The target was the surface-adhesin protein E-like domain-containing protein from Candidatus Manganitrophaceae bacterium.

Target sequence: MYTKIILGLFSLFLLMPAQGHANESNWLLFGEEKLFDHYYDENNFIRNEENVIGVWIKVVPKTQEAIDSLLESRRLRAFQMDGYKDYQFTVSAIEIDCTNKTRAMMESRDYGKLGRVLDKVGAVTRNPRPINPNDHPYAFYLKILCKKHPK

Starting nanobody (VHH), numbered sequentially rather than by an antibody scheme: QVQLAESGGGLVQAGGSLRLSCAASGRTDDLFYMGWFRQAPGKERDFVAGIRLDSGNTYYADSVKGRFTITRDNYKNTLYLQMDSLKPEDTAVYYCKGEDEWDDVGKTYEVWGQGTLVTVSS

This is the structural model for those sequences.
């Protein structure tokens, strides 16, 4: 039995689907909150043999309160604010281990009008983190997205 | 868990220099941002300087630009703040902050050190 050799696929655990070129995005709403709506890209959703999903998630603020909260978080860290009056939404590439209940954020991008990227944060490390029951938004993502199937 | 420990504070005359250190321990590989903040008596905690660990980009409050320099020794997991041309207005408790993971709603998980006092005498 070659189970240990398949553990070499652990490096594939960190691979995310490419956005856009092979499959045009199709954003499906899967979470509604007071301040944010959450979409995933059904056309670029994958699941491997270890029950790990790779997914692009778009988070869209619904109110000026939600936008102001995001801008205040940037201000408190003294990050640049250029273009943020045009902020529209954030897209993140996330891997979720549906069996072990862990997640890893691979990349997050803030978008302004006309698809402009305002900022990008890549993961410093690929180490998975546990998803505890009160870890918003990841506990919610785990519950909903782990039931989805790739197209 | 990340733990942060500041050192290097003290009493210095105006025009002098100090170097603050912030040693990070624990799960430090996950940090994407570290920064220095300060709080003078009766005031809110204010940003001083920060560094994005994913890019190396540095950020400075206007009041310290050209006088303070933030650096990081990745080998020792230590953040430094070189403070030159110190003024009495720089008197404050200086706090080291670490943040890991940028989440989808703009929140981060943050940790703070205990603070180190800097007193700049005239």
């Amino acid at each position: 039995m070659y189970t240990k050799i398949i553990l070499g696929l652990f490096s594939l655990f960190l691979l995310m689907p490419a956005q856009g070129h092979a499959n045009e995005s199709n954003w499906l709403l899967f979470g509604e909150e007071k301040l944010f709506d959450h979409y995933y890209d059904e056309n670029n959703f994958i699941r491997n043999e270890e029950n790990v999903i790779g997914v692009w998630i778009k988070v869209v603020p619904k109110t000026q309160e939600a936008i102001d909260s995001l801008l205040e978080s940037r201000r408190l860290r003294a990050f640049q604010m250029d273009g943020y009056k045009d902020y529209q939404f954030t897209v993140s590439a996330i891997e979720i281990d549906c069996t072990n209940k862990t997640r890893a954020m691979m990349e997050s991008r803030d978008y302004g009008k006309l698809g402009r990227v305002l900022d990008k944060v890549g993961a410093v490390t690929r180490n998975p983190r546990p998803i505890n029951p009160n870890d918003h938004p990841y506990a919610f993502y785990l519950k909903i997205l782990c039931k989805k199937h790739p197209k | 868990q990340v733990q942060l420990a500041e050192s290097g504070g003290g009493l210095v005359q105006a025009g002098g220099s100090l170097r603050l250190s912030c040693a990070a321990s624990g799960r430090t590989d996950d940090l994407f941002y570290m920064g220095w903040f300060r709080q003078a008596p009766g005031k809110e905690r204010d940003f001083v300087a920060g560094i994005r660990l994913d890019s190396g980009n540095t950020y400075y409050a206007d009041s310290v630009k050209g006088r303070f320099t933030i650096t990081r020794d990745n080998y020792k997991n230590t953040l430094y703040l070189q403070m030159d041309s110190l003024k009495p207005e720089d008197t404050a408790v200086y706090y080291c902050k670490g943040e890991d993971e940028w989440d989808d709603v703009g929140k981060t998980y943050e940790v703070w050190g205990q603070g180190t006092l800097v007193t700049v005498s005239s």

All structures and binding effects here were predicted computationally, and none was measured in an experiment.

Trial 1 made the CDR1 mutation F32W, and predicted affinity was higher than for the starting design. The binder's F32 had only grazed target residues R77, F79, V121 and V124, whereas W32 packed against F79 and V121. The larger indole ring probably reached a hydrophobic patch that phenylalanine had left poorly covered. Elsewhere, the binder's Y109 gained a hydrogen bond to target R103, while its E99, D100 and W102 lost packing against target R77, R129 and F79, respectively. F32W was carried forward.

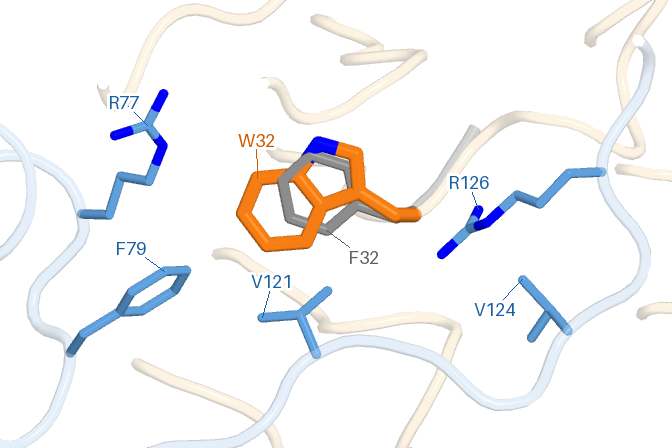
F32W near target R77, F79, V121 and V124, with the old side chain in gray, the new one in orange and the target's residues in blue. Only one of the repeated predictions is pictured each time, with dashes for its possible hydrogen bonds; the text counts only contacts that most of the models share.

Trial 2 introduced V105T in CDR3, which performed about as well in silico as the best design so far. Valine and threonine both rested against the target's F36. The two are branched and similar in size, so exchanging a methyl for a hydroxyl apparently preserved the fit without adding anything useful. The mutation was not kept.

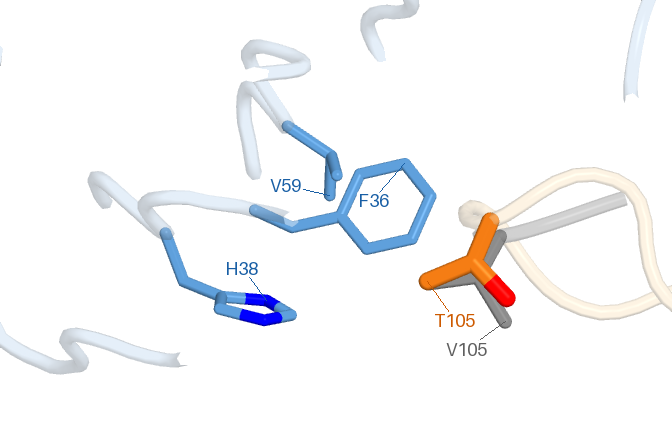
V105T beside the target's F36, H38 and V59.

Trial 3 combined D29T and Y33V in CDR1 with K97R in CDR3, and predicted affinity was far lower. In the best design so far, D29 had brushed target T125, Y33 had packed against target R77 and F79, and K97 had sat near the like charge of R77. The variant could not be placed reliably on the target. Valine would lack the reach of the tyrosine ring, and arginine would leave the charge repulsion in place, but this trial could not separate the three effects. All three were discarded.

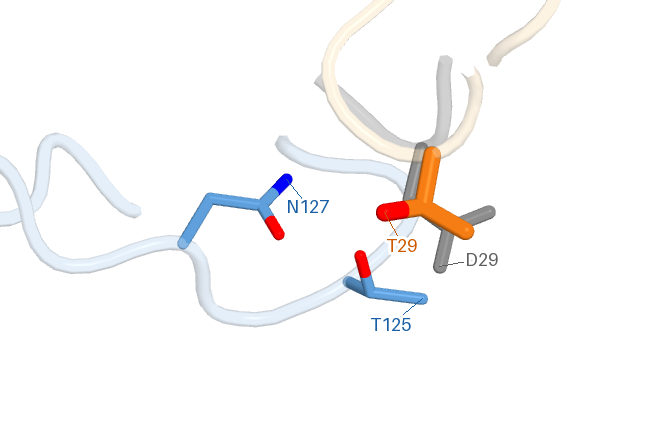
D29T with target residues T125 and N127.

In trial 4, Y33Q alone was predicted to impair binding severely. The binder's Y33 had lain against the target's R77 and F79, and with glutamine there the complex had no dependable arrangement. An aromatic ring offers a broad, flat surface to both arginine and phenylalanine. Glutamine is polar and flexible, and probably could not replace that surface, so tyrosine stayed.

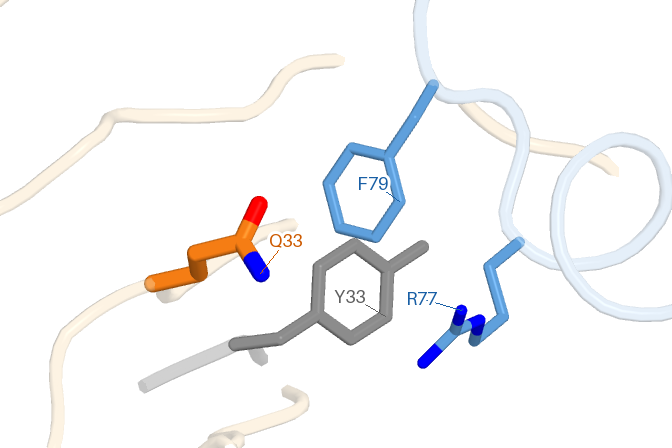
Y33Q next to the target's R77 and F79.

Trial 5 paired R52Y in CDR2 with Y109S in CDR3, and the variant underperformed the best design so far by a wide margin in silico. The binder's R52 had packed against target F79, formed a salt bridge with D119 and donated a hydrogen bond to the backbone of K120. The binder's Y109 had hydrogen-bonded to target R103. Tyrosine at position 52 could not supply the positive charge, and serine at 109 would have much less reach, so either might have mattered. The variant's binding orientation was uncertain, and the pair was dropped.

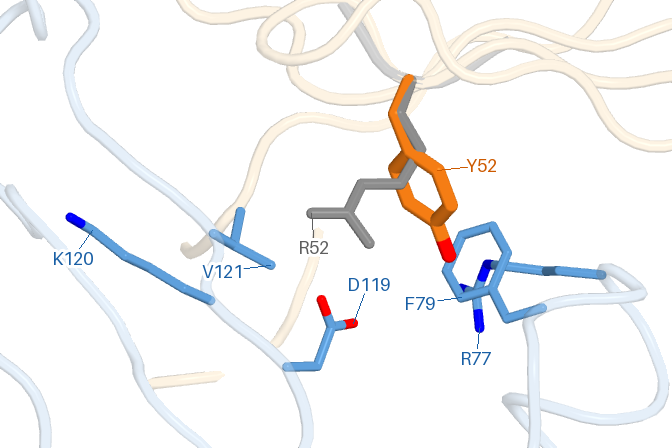
R52Y, with the variant laid onto the earlier design's pose, near target F79, D119 and K120.

Trial 6 tested Y109S by itself, and predicted affinity was essentially unchanged. The hydrogen bond to target R103 disappeared, and S109 made no lasting contact in its place. That bond therefore seemed dispensable, which pointed to R52Y as the likely source of the loss in trial 5. The best design so far retained Y109.

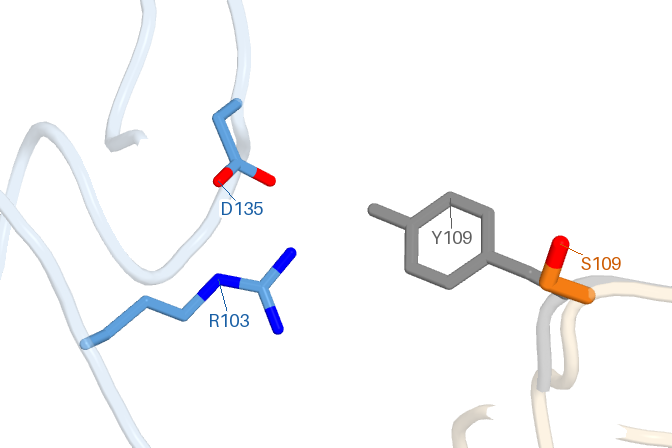
Y109S with the target's R103 and D135.

Trial 7 made two CDR2 mutations, R52F and Y59T, which together were predicted to impair binding greatly. Both original residues had contacted target F79, with Y59 also covering target A78, and no trustworthy complex emerged without them. Phenylalanine could make neither arginine's salt bridge to target D119 nor its hydrogen bond to the K120 backbone, while threonine offered less packing surface than tyrosine. Either or both could explain the result, and neither was adopted.

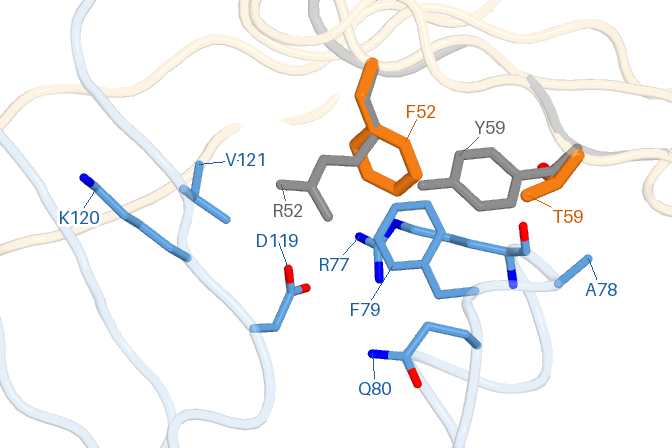
R52F and Y59T, with the variant overlaid on the earlier design's pose, beside target A78, F79, D119 and K120.

Trial 8 changed CDR3 with E99D and E101M, and predicted affinity was lower. The shorter D99 kept the salt bridge to target R77. E101, however, had formed salt bridges with target R103 and R129, and M101 found no stable partner. Nearby, the binder's D103 lost its packing against target Y138, and its D104 lost contact with target V59 and a hydrogen bond to Y141. Removing the acid that paired with these arginines was the likelier cause, although the mutations were not separated. Both were left behind.

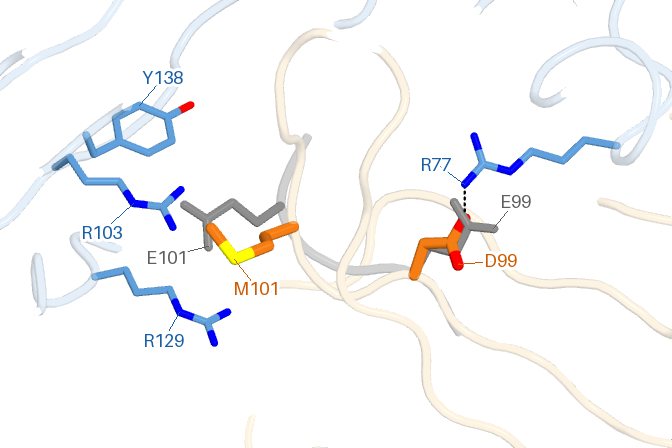
E99D and E101M among target residues R77, R103, R129 and Y138.

Trial 9 brought together R27K, R52N and D104N, one in each CDR, and underperformed heavily in silico. Beforehand, R27 had been close to the like-charged target R129, R52 had engaged target F79, D119 and K120, and D104 had contacted target V59 and Y141. The variant's placement was too uncertain to assign new contacts. Losing R52 fitted the pattern of trials 5 and 7, since asparagine is short and neutral, but the other mutations could have contributed. The set was rejected.

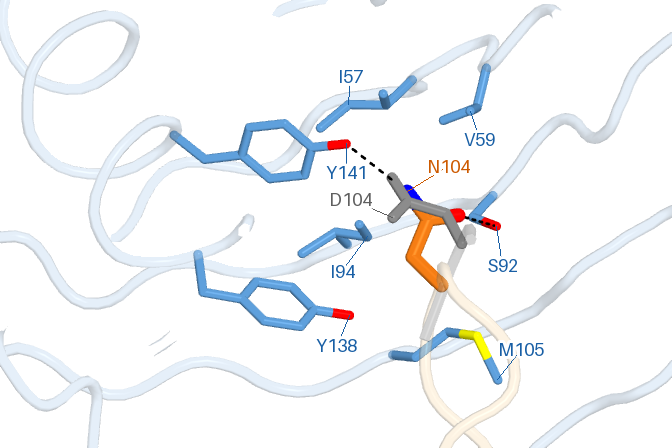
D104N surrounded by the target's V59, S92, Y138 and Y141.

Trial 10 made Y33V alone, and predicted affinity was far lower than for the best design so far. As with glutamine, replacing the ring that lay against target R77 and F79 left no reliable binding mode. A small hydrophobic side chain was apparently no better a substitute than a polar one. Y33V was not kept, and it was sufficient on its own to produce a loss like that in trial 3.

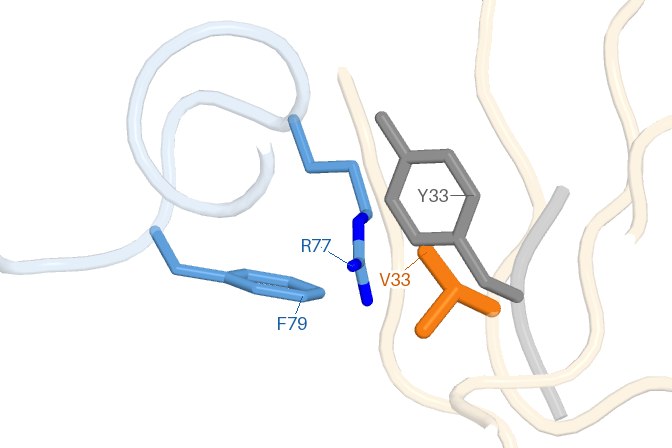
Y33V alongside target R77 and F79.

Trial 11 combined Y33I, Y59W and E99D, and was predicted to impair binding sharply. The binder's two tyrosines had together covered target R77, A78 and F79, and E99 had paired with R77. The variant gave no well-defined complex in which to follow those contacts. Given the other substitutions at position 33, loss of its aromatic ring was a plausible cause, though the effects of the bulkier W59 and shorter D99 remained unresolved. None was carried forward.

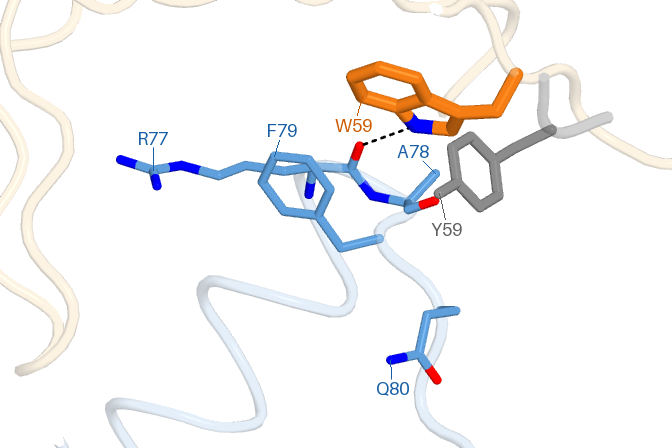
Y59W near the target's R77, A78, F79 and Q80.

In trial 12, the single mutation E101Y underperformed the best design so far in silico. Glutamate's salt bridges to target R103 and R129 were lost, and tyrosine made only glancing contact with the target's M105. Together with trial 8, this suggested that the site called for a negative charge, which neither a flexible hydrophobic chain nor an aromatic ring supplied. E101 remained.

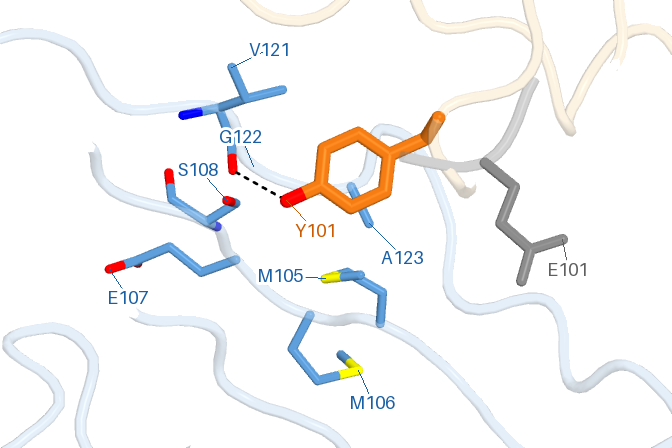
E101Y with target residues M105, M106, E107 and V121.

Trial 13 lengthened a CDR3 acid with D104E, leaving predicted affinity about the same. D104 had packed against target V59 and Y141 and hydrogen-bonded to the latter, whereas E104 had no persistent contact. The bond from binder Y109 to target R103 also went, but the binder's W102 gained packing against target E107 and A123. These gains and losses may have offset each other, and the design kept D104.

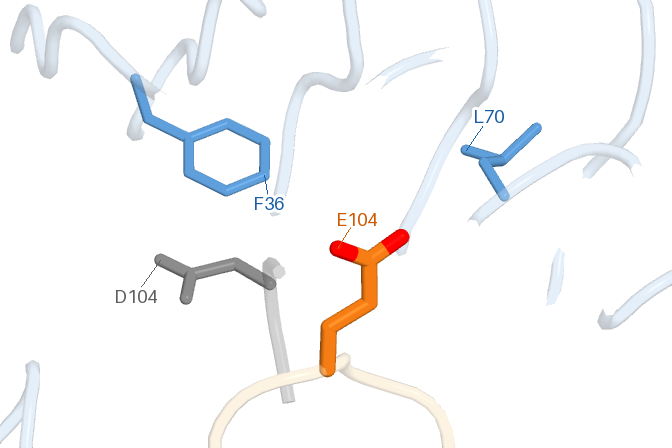
D104E, with the old binder laid onto the new pose, near target F36 and L70.

Trial 14 introduced R52W alone, and predicted affinity was much lower. The variant had no convincing placement on the target. Tryptophan could in principle pack against target F79, but it could not form a salt bridge with D119, and its shape might not allow the bond to the K120 backbone. This single mutation strengthened the inference that arginine's charge and reach mattered here, and R52 was retained.

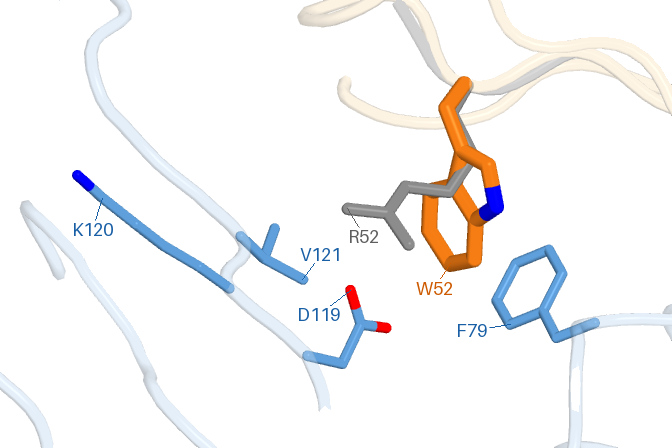
R52W, with the variant superimposed on the earlier design's pose, beside target F79, D119, K120 and V121.

Trial 15 paired D103G with V105T in CDR3, and the combination was predicted to improve binding. G103 gave up aspartate's packing against target Y138, while T105 stayed against target F36. The binder's D100 gained packing and a backbone hydrogen bond with target R129, and its E101 gained a hydrogen bond to Y138. In exchange, binder D54 lost its bond to the backbone of target G122, and binder D104 lost its contacts with target Y141. Because V105T alone had been neutral, the benefit probably came from D103G or from the pairing, perhaps because glycine let the loop settle differently. Both mutations joined F32W in the best design so far.

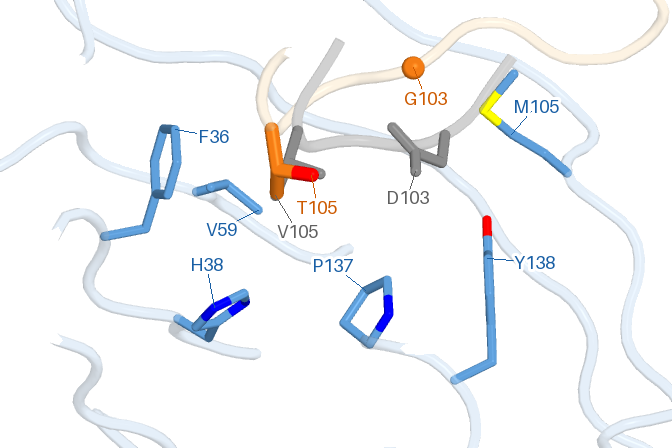
D103G and V105T with the target's F36, H38, V59, P137 and Y138.

Trial 16 added D30Y and L31W in CDR1 and T105M in CDR3, and outperformed the best design so far in silico. D30 had hydrogen-bonded to target N127 and formed a salt bridge with R129, whereas Y30 packed against T125 and N127. L31 had lacked a steady contact, and W31 only skimmed target V124. The binder's M105 kept threonine's contact with target F36 and also reached H38, V59 and P137, suggesting that a longer, flexible side chain suited this largely nonpolar pocket.

Elsewhere in that variant, binder D29 gained a backbone hydrogen bond to target T125, and binder E101 and W102 gained packing against target M105 and M106, respectively. Binder R27 lost a bond to the backbone of target P128, and binder D100 lost its packing and backbone bond with R129. The added packing at positions 30 and 105 could explain the improvement, but no mutation was isolated. All three were kept.

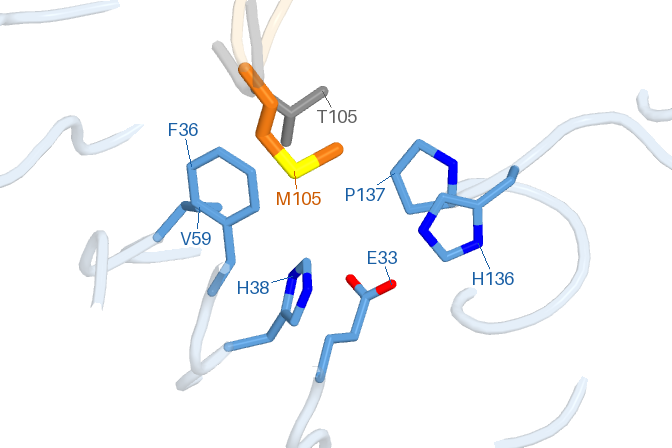
T105M among target residues F36, H38, V59 and P137.

The design from trial 16 was the best overall, carrying D30Y, L31W, F32W, D103G and V105M relative to the start. Its predicted affinity was far higher than the starting nanobody's, and its interface was modelled with confidence.

Final sequence: QVQLAESGGGLVQAGGSLRLSCAASGRTDYWWYMGWFRQAPGKERDFVAGIRLDSGNTYYADSVKGRFTITRDNYKNTLYLQMDSLKPEDTAVYYCKGEDEWGDMGKTYEVWGQGTLVTVSS

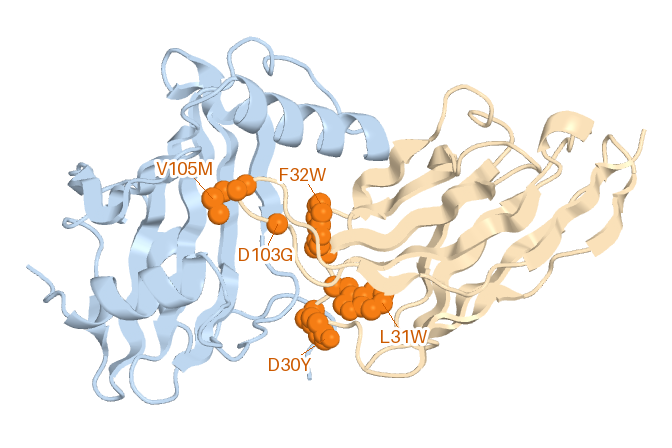
The whole final complex, with the target in pale blue, the binder in pale orange and the side chains that differ from the start as orange spheres.

The predictions favored a binder that surrounded the target's R77, A78 and F79 with aromatic side chains. Binder Y33 was central to this group, with F47 and Y59 alongside, and tryptophan at position 32 extended the packing to target V121. They also favored complementary charges: arginine at binder position 52 facing target D119 and the K120 backbone, and glutamate at 101 facing target R103 and R129. The binder's E99 and D100 added salt bridges to target R77 and R129, while its W102, which was never varied, lay across target residues 105 to 108 and 121 to 123.

Within combinations, the predictions also favored glycine at binder position 103, aromatic residues at 30 and 31, and methionine at 105 reaching into the pocket around target F36. Position 104 tolerated glutamate, and 109 tolerated serine. The changes to avoid, on this computed evidence, were replacing Y33 with a smaller nonaromatic residue and removing the charge at 52 or 101, even in exchange for a large aromatic ring.